# Minibinder swaps against a cystatin domain-containing protein

The target is a cystatin domain-containing protein from Hyloidea.

Target sequence: MKLFVLFFTLITFCYCAVEEELIVPEVAHITGGWKALPLNSRKVINMVMLLQNTYNKNSNSLYWSKFTKVEEASVQVTNGISYRFTVIVEPTGCLKEEDFKNCKTPGFDDIPVEKCHYVLREMAPKFKPVIIGKACEQM

Starting binder sequence: SEEQRRADFEQMYAMLEQYLQDYYREQVESGNAGDPAALAAELQRIFEDMADEFREFLGLEGFQVQ

The two are predicted to dock like this:
């Protein structure tokens, strides 16, 4: 058996493994009707800002909380348009009397960071986003 | 891949179209349409605007369904 034939066979074998990895990412995009959203899209940014404003408006805390990371965003079209978001919520040391945009003070060490899961829906005729689900857990 | 993103868009596009057609039919049949031609025009505009949002989501600006 020639050494050149063995080398070519090994290269082909490695190339097939790389193609299998490429296929796996494409299969991962098929999530039973839910599609991943780019986290830098205008829609994700705007909806996350709406969620952040709503979180702070409804919070009993004297301090602002910031949504510091979007871990996941997805959309599904069924009987309307549904969105799912997973966000990291971090407390700040800024009182709500202060301007949210200029808040740079870190939160107190004994106040936990939260991971919050949101579901929103937009339906005819206005397609105004409505929060239909929220679940937060301490990290 | 772009091929998967196009397939995702086409699925979402078709489902949105079906949803809005069903909504239109329900409004007309229940007598809530007012002027049916005006409602159809408004829903067509909404459909096109939301399809553009889906294109933006998927990085497919300018892509047209065949």
């Amino acid at each position: 058996m020639k050494l050149f034939v063995l080398f070519f066979t090994l290269i082909t074998f490695c190339y097939c493994a790389v193609e299998e990895e490429l296929i796996v990412p494409e299969v991962a995009h098929i999530t039973g009707g839910w599609k991943a959203l780019p986290l830098n899209s205008r829609k994700v940014i705007n909806m996350v800002m709406l969620l952040q404003n709503t979180y702070n408006k409804n919070s009993n805390s004297l301090y602002w909380s910031k949504f510091t990371k979007v871990e996941e965003a997805s959309v599904q079209v069924t009987n309307g348009i549904s969105y799912r978001f997973t966000v990291i919520v971090e407390p700040t040391g800024c009182l709500k009397e202060e301007d949210f945009k200029n808040c740079k003070t870190p939160g107190f060490d004994d106040i936990p960071v939260e991971k919050c899961h949101y579901v929103l829906r937009e339906m005819a005729p206005k397609f105004k986003p409505v929060i239909i689900g929220k679940a937060c857990e301490q990290m | 891949s772009e091929e998967q993103r196009r397939a995702d868009f086409e699925q979402m596009y078709a489902m949105l179209e079906q949803y809005l057609q069903d909504y239109y039919r329900e409004q007309v049949e229940s007598g809530n349409a007012g002027d049916p031609a005006a409602l159809a025009a408004e829903l067509q505009r909404i459909f096109e605007d939301m399809a553009d949002e889906f294109r933006e989501f998927l990085g497919l600006e300018g892509f047209q369904v065949q």

All structures and binding outcomes here are computed predictions, not measurements.

## Trial 1: Met15→Tyr

Problem: What does Met15→Tyr do in the binder's first helix?

Solution: It ranks lower than the starting design, which remains the parent sequence. Met15 rests against target Val77, whereas the tyrosine variant cannot be placed reliably. A rigid ring may fit here less easily than a flexible chain.

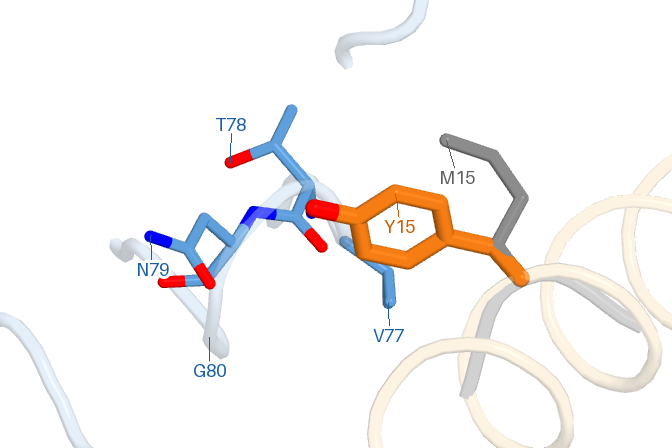
Met15→Tyr beside target Val77, Thr78, Asn79 and Gly80, with the old side chain gray, the new one orange and target residues blue. Dashes in these pictures mark polar contacts in a single prediction; only those that persist from model to model count as bonds in the text.

## Trial 2: Asp8→Trp

Problem: How does Asp8→Trp, earlier in that helix, fare?

Solution: The swap is predicted to destabilize the complex and is dropped. Asp8 forms a salt bridge with target Lys35. Tryptophan cannot supply that negative charge, which may explain why the binder's position becomes uncertain.

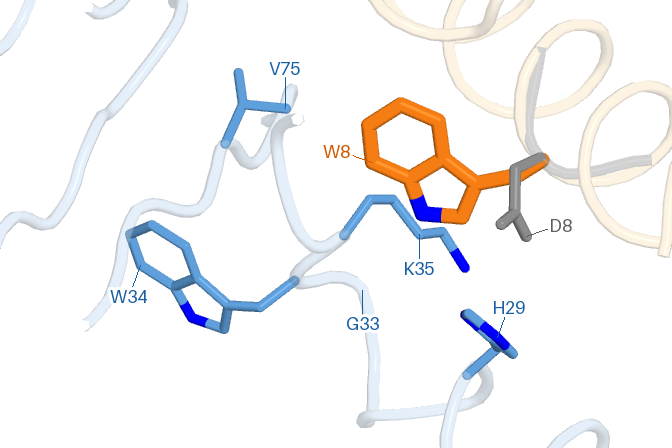
Asp8→Trp near target His29, Trp34 and Lys35.

## Trial 3: Met12→Leu

Problem: What follows from Met12→Leu in the first helix?

Solution: The variant ranks higher and becomes the parent sequence. Met12 touches target Val77, while Leu12 lies against target Lys35 and Val75. The binder shifts, and its Gln21 reaches target Phe7. Compact, branched leucine plausibly suits the nonpolar surface of valine and the lysine stem.

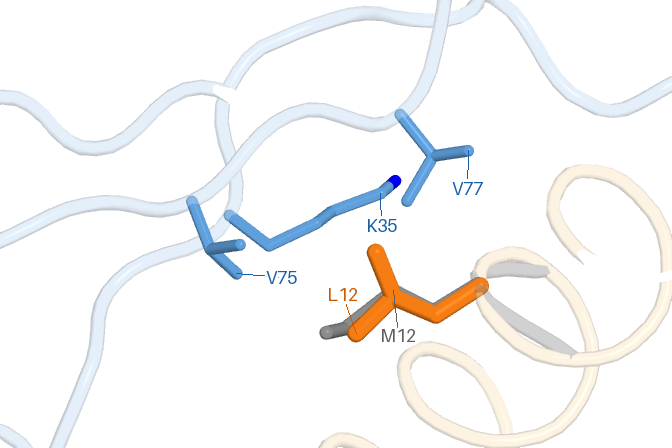
Met12→Leu with target Lys35, Val75 and Val77.

## Trial 4: Tyr19→Met

Problem: How does the first helix respond to Tyr19→Met?

Solution: This design ranks lower, so Tyr19 stays. Tyrosine nestles among target loop residues Asn79, Gly80, Ala124 and Phe127, hydrogen bonding to the Ala124 backbone. Methionine yields no dependable arrangement, probably because it lacks both ring and hydroxyl.

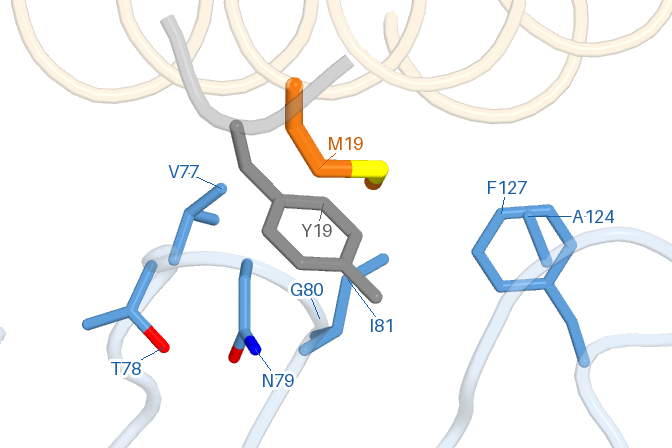
Tyr19→Met among target Asn79, Gly80, Ala124 and Phe127.

## Trial 5: Gln21→Asp

Problem: What happens when Gln21→Asp adds a charge to the first helix?

Solution: The ranking hardly moves, and the parent sequence is kept. Gln21 touches target Phe7, but Asp21 has no consistent partner, and binder Gln44 loses target Phe4. These contacts appear dispensable.

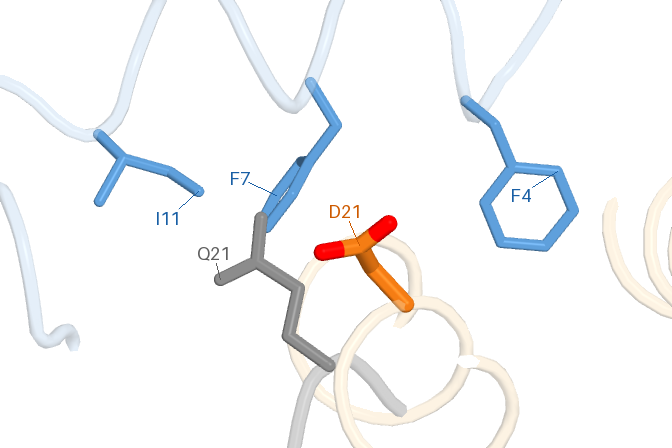
Gln21→Asp near target Phe4, Phe7 and Ile11.

## Trial 6: Phe54→Ile + Phe57→Ile

Problem: What is the effect of Phe54→Ile + Phe57→Ile in the binder's second helix?

Solution: The pair is predicted to destabilize the complex, and neither swap is retained. In the parent sequence, Phe54 covers target Val77 and Ile81, and Phe57 meets target Leu37 and Lys43. The variant has no reliable placement. Isoleucine's shorter reach could matter, but neither swap can be blamed alone.

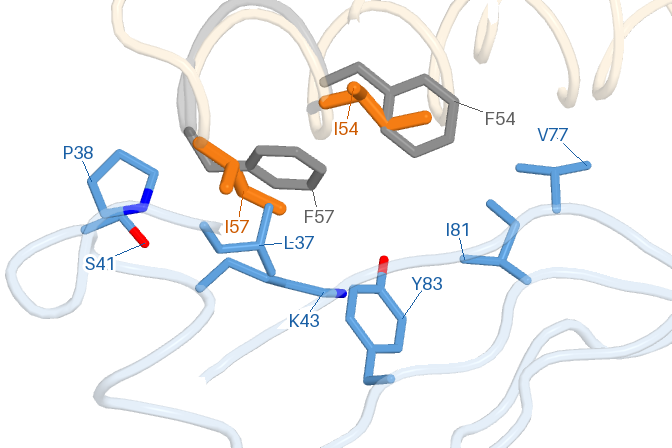
Phe54→Ile + Phe57→Ile with target Leu37, Lys43, Val77 and Ile81.

## Trial 7: Phe57→Met

Problem: Where does Phe57→Met, in the second helix, rank?

Solution: It ranks far higher and is carried forward. Met57 keeps phenylalanine's contacts with target Leu37 and Lys43 and adds Ser41 and Tyr83. As the binder moves, its Glu17 and Gln21 leave target Phe7, and its Gln44 leaves target Phe4. Removing the bulky ring may let the helix settle more comfortably.

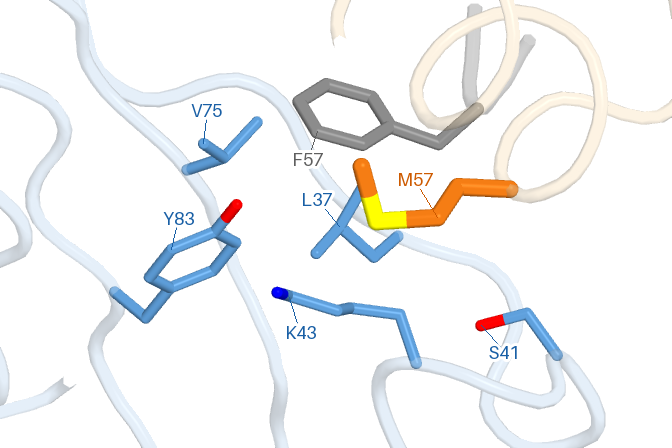
Phe57→Met among target Leu37, Ser41, Lys43 and Tyr83.

## Trial 8: Leu12→Glu

Problem: What comes of placing an acid in the first helix with Leu12→Glu?

Solution: The swap is predicted to destabilize the complex greatly, so Leu12 remains. Leucine contacts target Lys35 and Val75. Glu12 lies against Lys35 and Val77, forming a salt bridge to the former and a hydrogen bond to the latter's backbone. However, the binder shifts, its Asp8 loses the Lys35 salt bridge, and its Tyr23 leaves target Pro125. The new polar bonds apparently cannot repay those losses.

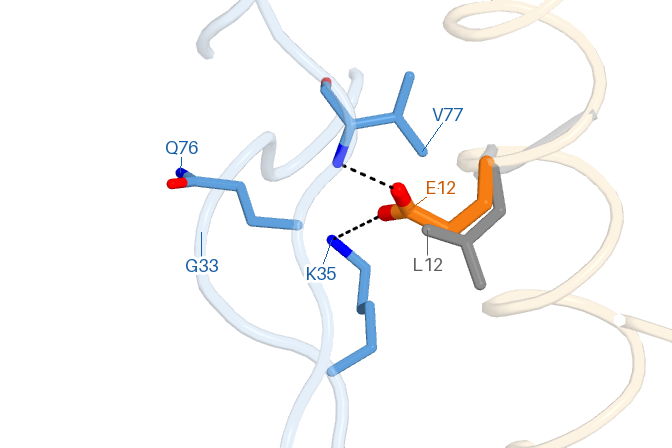
Leu12→Glu beside target Gly33, Lys35, Gln76 and Val77.

## Trial 9: Met15→Phe + Tyr23→Leu

Problem: How do the first-helix swaps Met15→Phe + Tyr23→Leu perform?

Solution: Together they rank far lower and are discarded. In the parent sequence, Met15 touches target Ile30, Thr31 and Val77, and Tyr23 leans on target Ala124 and Pro125. The variant's binding mode is uncertain. Crowding at position 15, lost ring contact at 23, or both could be responsible.

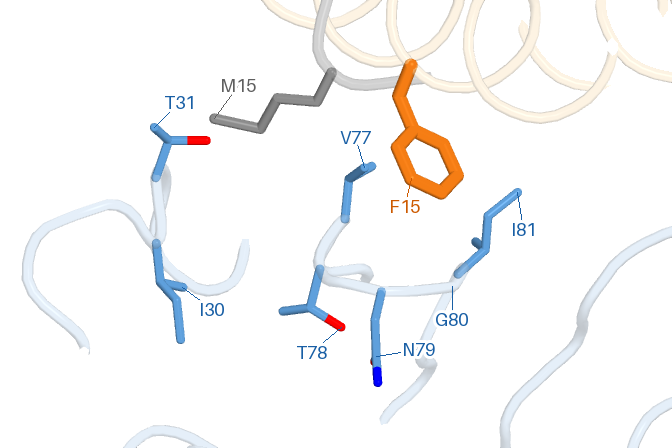
Met15→Phe near target Ile30, Thr31 and Val77.

## Trial 10: Asp8→His + Leu12→Trp

Problem: What results when Asp8→His + Leu12→Trp puts rings on neighboring turns of the first helix?

Solution: A large destabilization is predicted, and the parent sequence stands. Asp8 pairs with target Lys35, and Leu12 fits against Lys35 and Val75, but the variant finds no convincing position. Lost charge and added bulk are both plausible causes that this trial cannot separate.

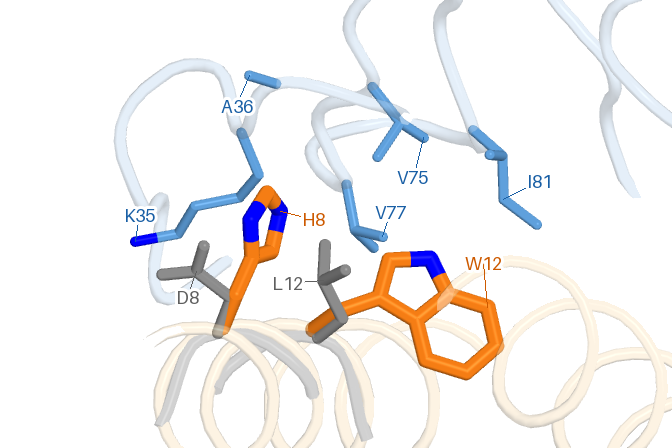
Asp8→His + Leu12→Trp with target Lys35, Ala36, Val75 and Val77.

## Trial 11: Glu56→Asp + Leu58→Phe

Problem: What does Glu56→Asp + Leu58→Phe do late in the second helix?

Solution: The design ranks about level with the parent sequence and is not adopted. Asp56 loses glutamate's hydrogen bond to the target Arg42 backbone, while Phe58 presses on target Leu37, which Leu58 only grazes. Binder Phe54 trades target Val77 and Ile81 for Val75, and binder Met57 loses target Tyr83. Gains and losses may cancel.

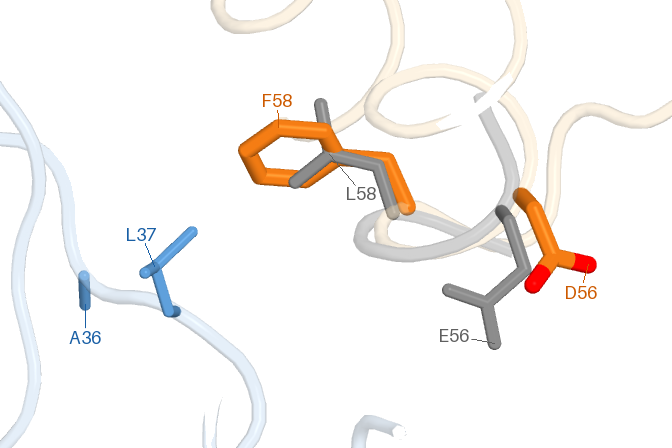
Glu56→Asp + Leu58→Phe with target Ala36 and Leu37.

## Trial 12: Met57→Ser

Problem: How does a small polar side chain, from Met57→Ser, compare?

Solution: Predicted stability is about unchanged, and Met57 is kept. Methionine contacts target Leu37, Ser41, Lys43 and Tyr83, whereas serine merely brushes Leu37, Pro38, Ser41 and Lys43. The binder shifts, and its Glu56 gains a salt bridge with target Arg42. That bridge may compensate, or shedding phenylalanine may matter more than methionine's own contacts.

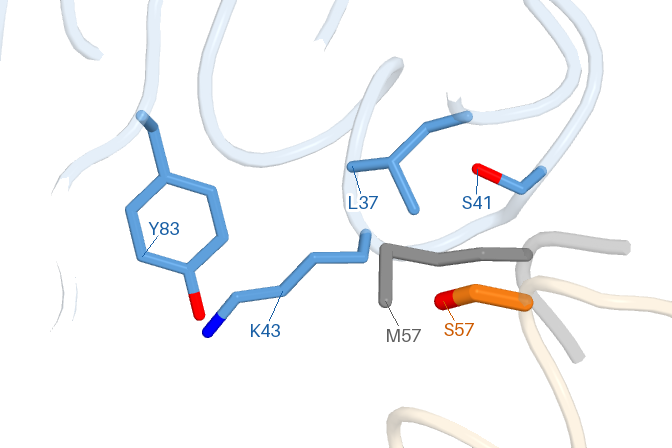
Met57→Ser beside target Leu37, Ser41, Lys43 and Tyr83.

## Trial 13: Tyr23→Met

Problem: What is the outcome of Tyr23→Met in the first helix?

Solution: It ranks far lower, leaving Tyr23 in place. Tyrosine spans target Ala124 and Pro125, but methionine reaches only Ala124. The binder also moves, bringing its Glu53 near the similarly charged target Glu122. Aromatic rings stack well on proline, so losing that contact is a likely contributor.

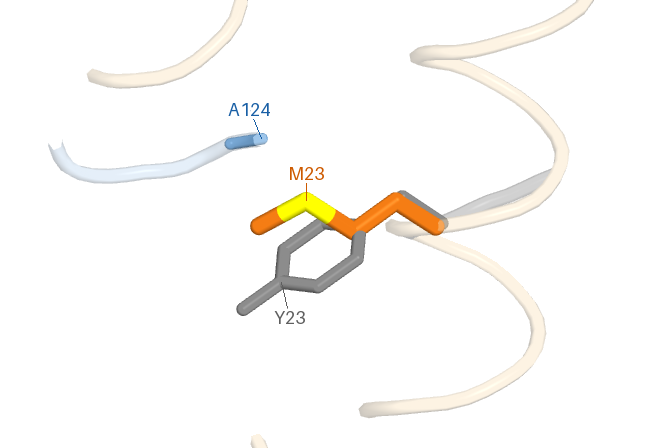
Tyr23→Met next to target Ala124.

## Trial 14: Tyr19→Val

Problem: How does Tyr19→Val, also in the first helix, affect the complex?

Solution: It is predicted to destabilize the complex severely and is rejected. Valine retains target Asn79 but loses Gly80, Ala124, Phe127 and the backbone hydrogen bond. It seems too short to link the target loops as tyrosine does.

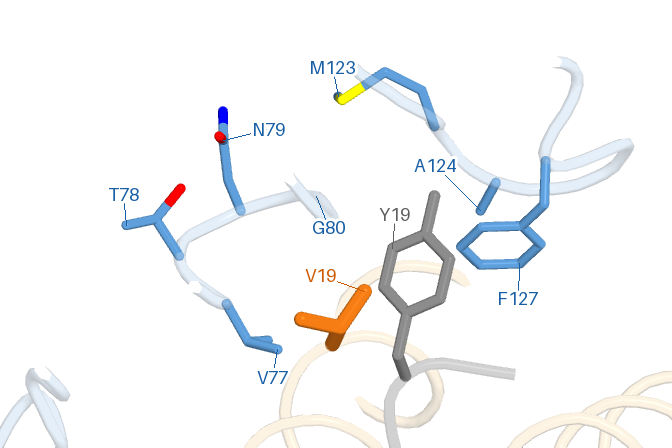
Tyr19→Val among target Asn79, Gly80, Ala124 and Phe127.

## Trial 15: Gln11→Trp

Problem: Where does the first-helix swap Gln11→Trp land?

Solution: It ranks much like the parent sequence, which is retained. Gln11 touches and hydrogen bonds to target Lys35. Tryptophan gives up that bond but lies against target Gly32 and Lys35, perhaps an even exchange.

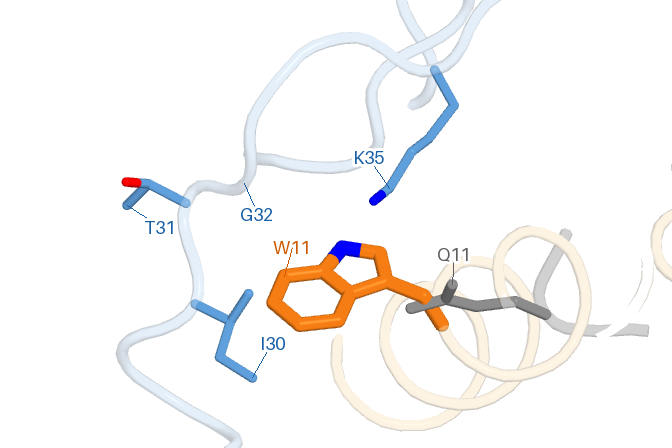
Gln11→Trp near target Ile30, Thr31, Gly32 and Lys35.

## Trial 16: Asp22→Asn + Met50→Lys

Problem: What happens with Asp22→Asn + Met50→Lys, one swap in each helix?

Solution: The pair ranks far higher and is carried forward. Neither Asp22 nor Asn22 holds a lasting target contact. Lys50 preserves methionine's contacts with target Ile81 and Phe127 and adds a salt bridge to Glu122, although it nears the target's positive Lys43. After a shift, binder Glu56 rests on target Ser41 and Arg42, and binder Glu53 approaches the like charge of target Glu122. Lysine's nonpolar stem and charged tip plausibly suit this mixed surface, but removing the charge at position 22 may also contribute.

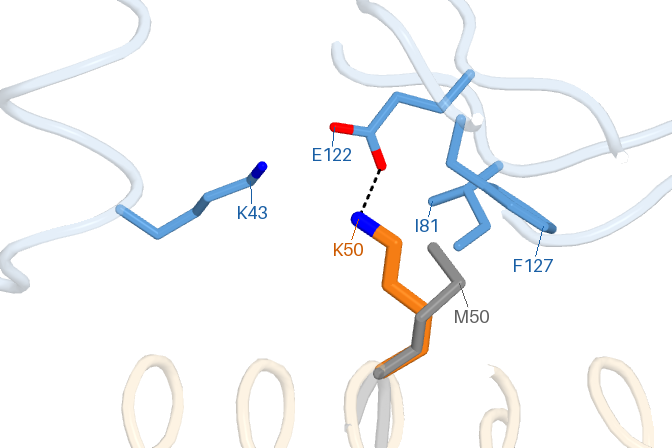
Met50→Lys with target Lys43, Ile81, Glu122 and Phe127.

## The resulting design

The best design carries Met12→Leu + Asp22→Asn + Met50→Lys + Phe57→Met. It ranks far higher than the start, and its interface is predicted with confidence.

Final binder sequence: SEEQRRADFEQLYAMLEQYLQNYYREQVESGNAGDPAALAAELQRIFEDKADEFREMLGLEGFQVQ

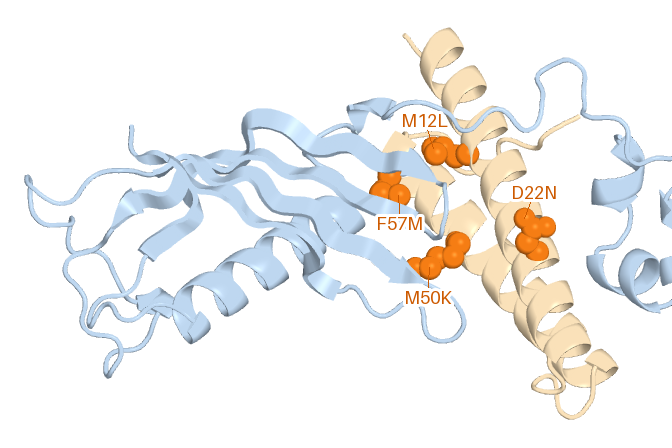
The whole final complex, with the target pale blue, the binder pale orange and side chains that differ from the start as orange spheres.

## What this target wants from a binder

On the binder's first helix, the predictions favor an acid at position 8 to pair with target Lys35, a compact nonpolar leucine at 12 against Lys35 and Val75, and a flexible methionine at 15 over Val77. They also favor tyrosines at 19 and 23, the first linking the target loops around Asn79 and Ala124, the second covering Pro125.

On the second helix, the top-ranked design places Phe54 over target Val77 and Ile81, and Lys50 by target Phe127 and Glu122, though Lys50 is tested only alongside Asn22. Position 57 favors methionine over phenylalanine, with serine doing about as well as methionine. Binder positions 11, 21, 56 and 58 tolerate the swaps tried.

The predictions argue against giving up either tyrosine, putting an acid at 12, or introducing rings at 8 or 15. Tryptophan at 12 and isoleucines at 54 and 57 are also suspect, though seen only in paired swaps.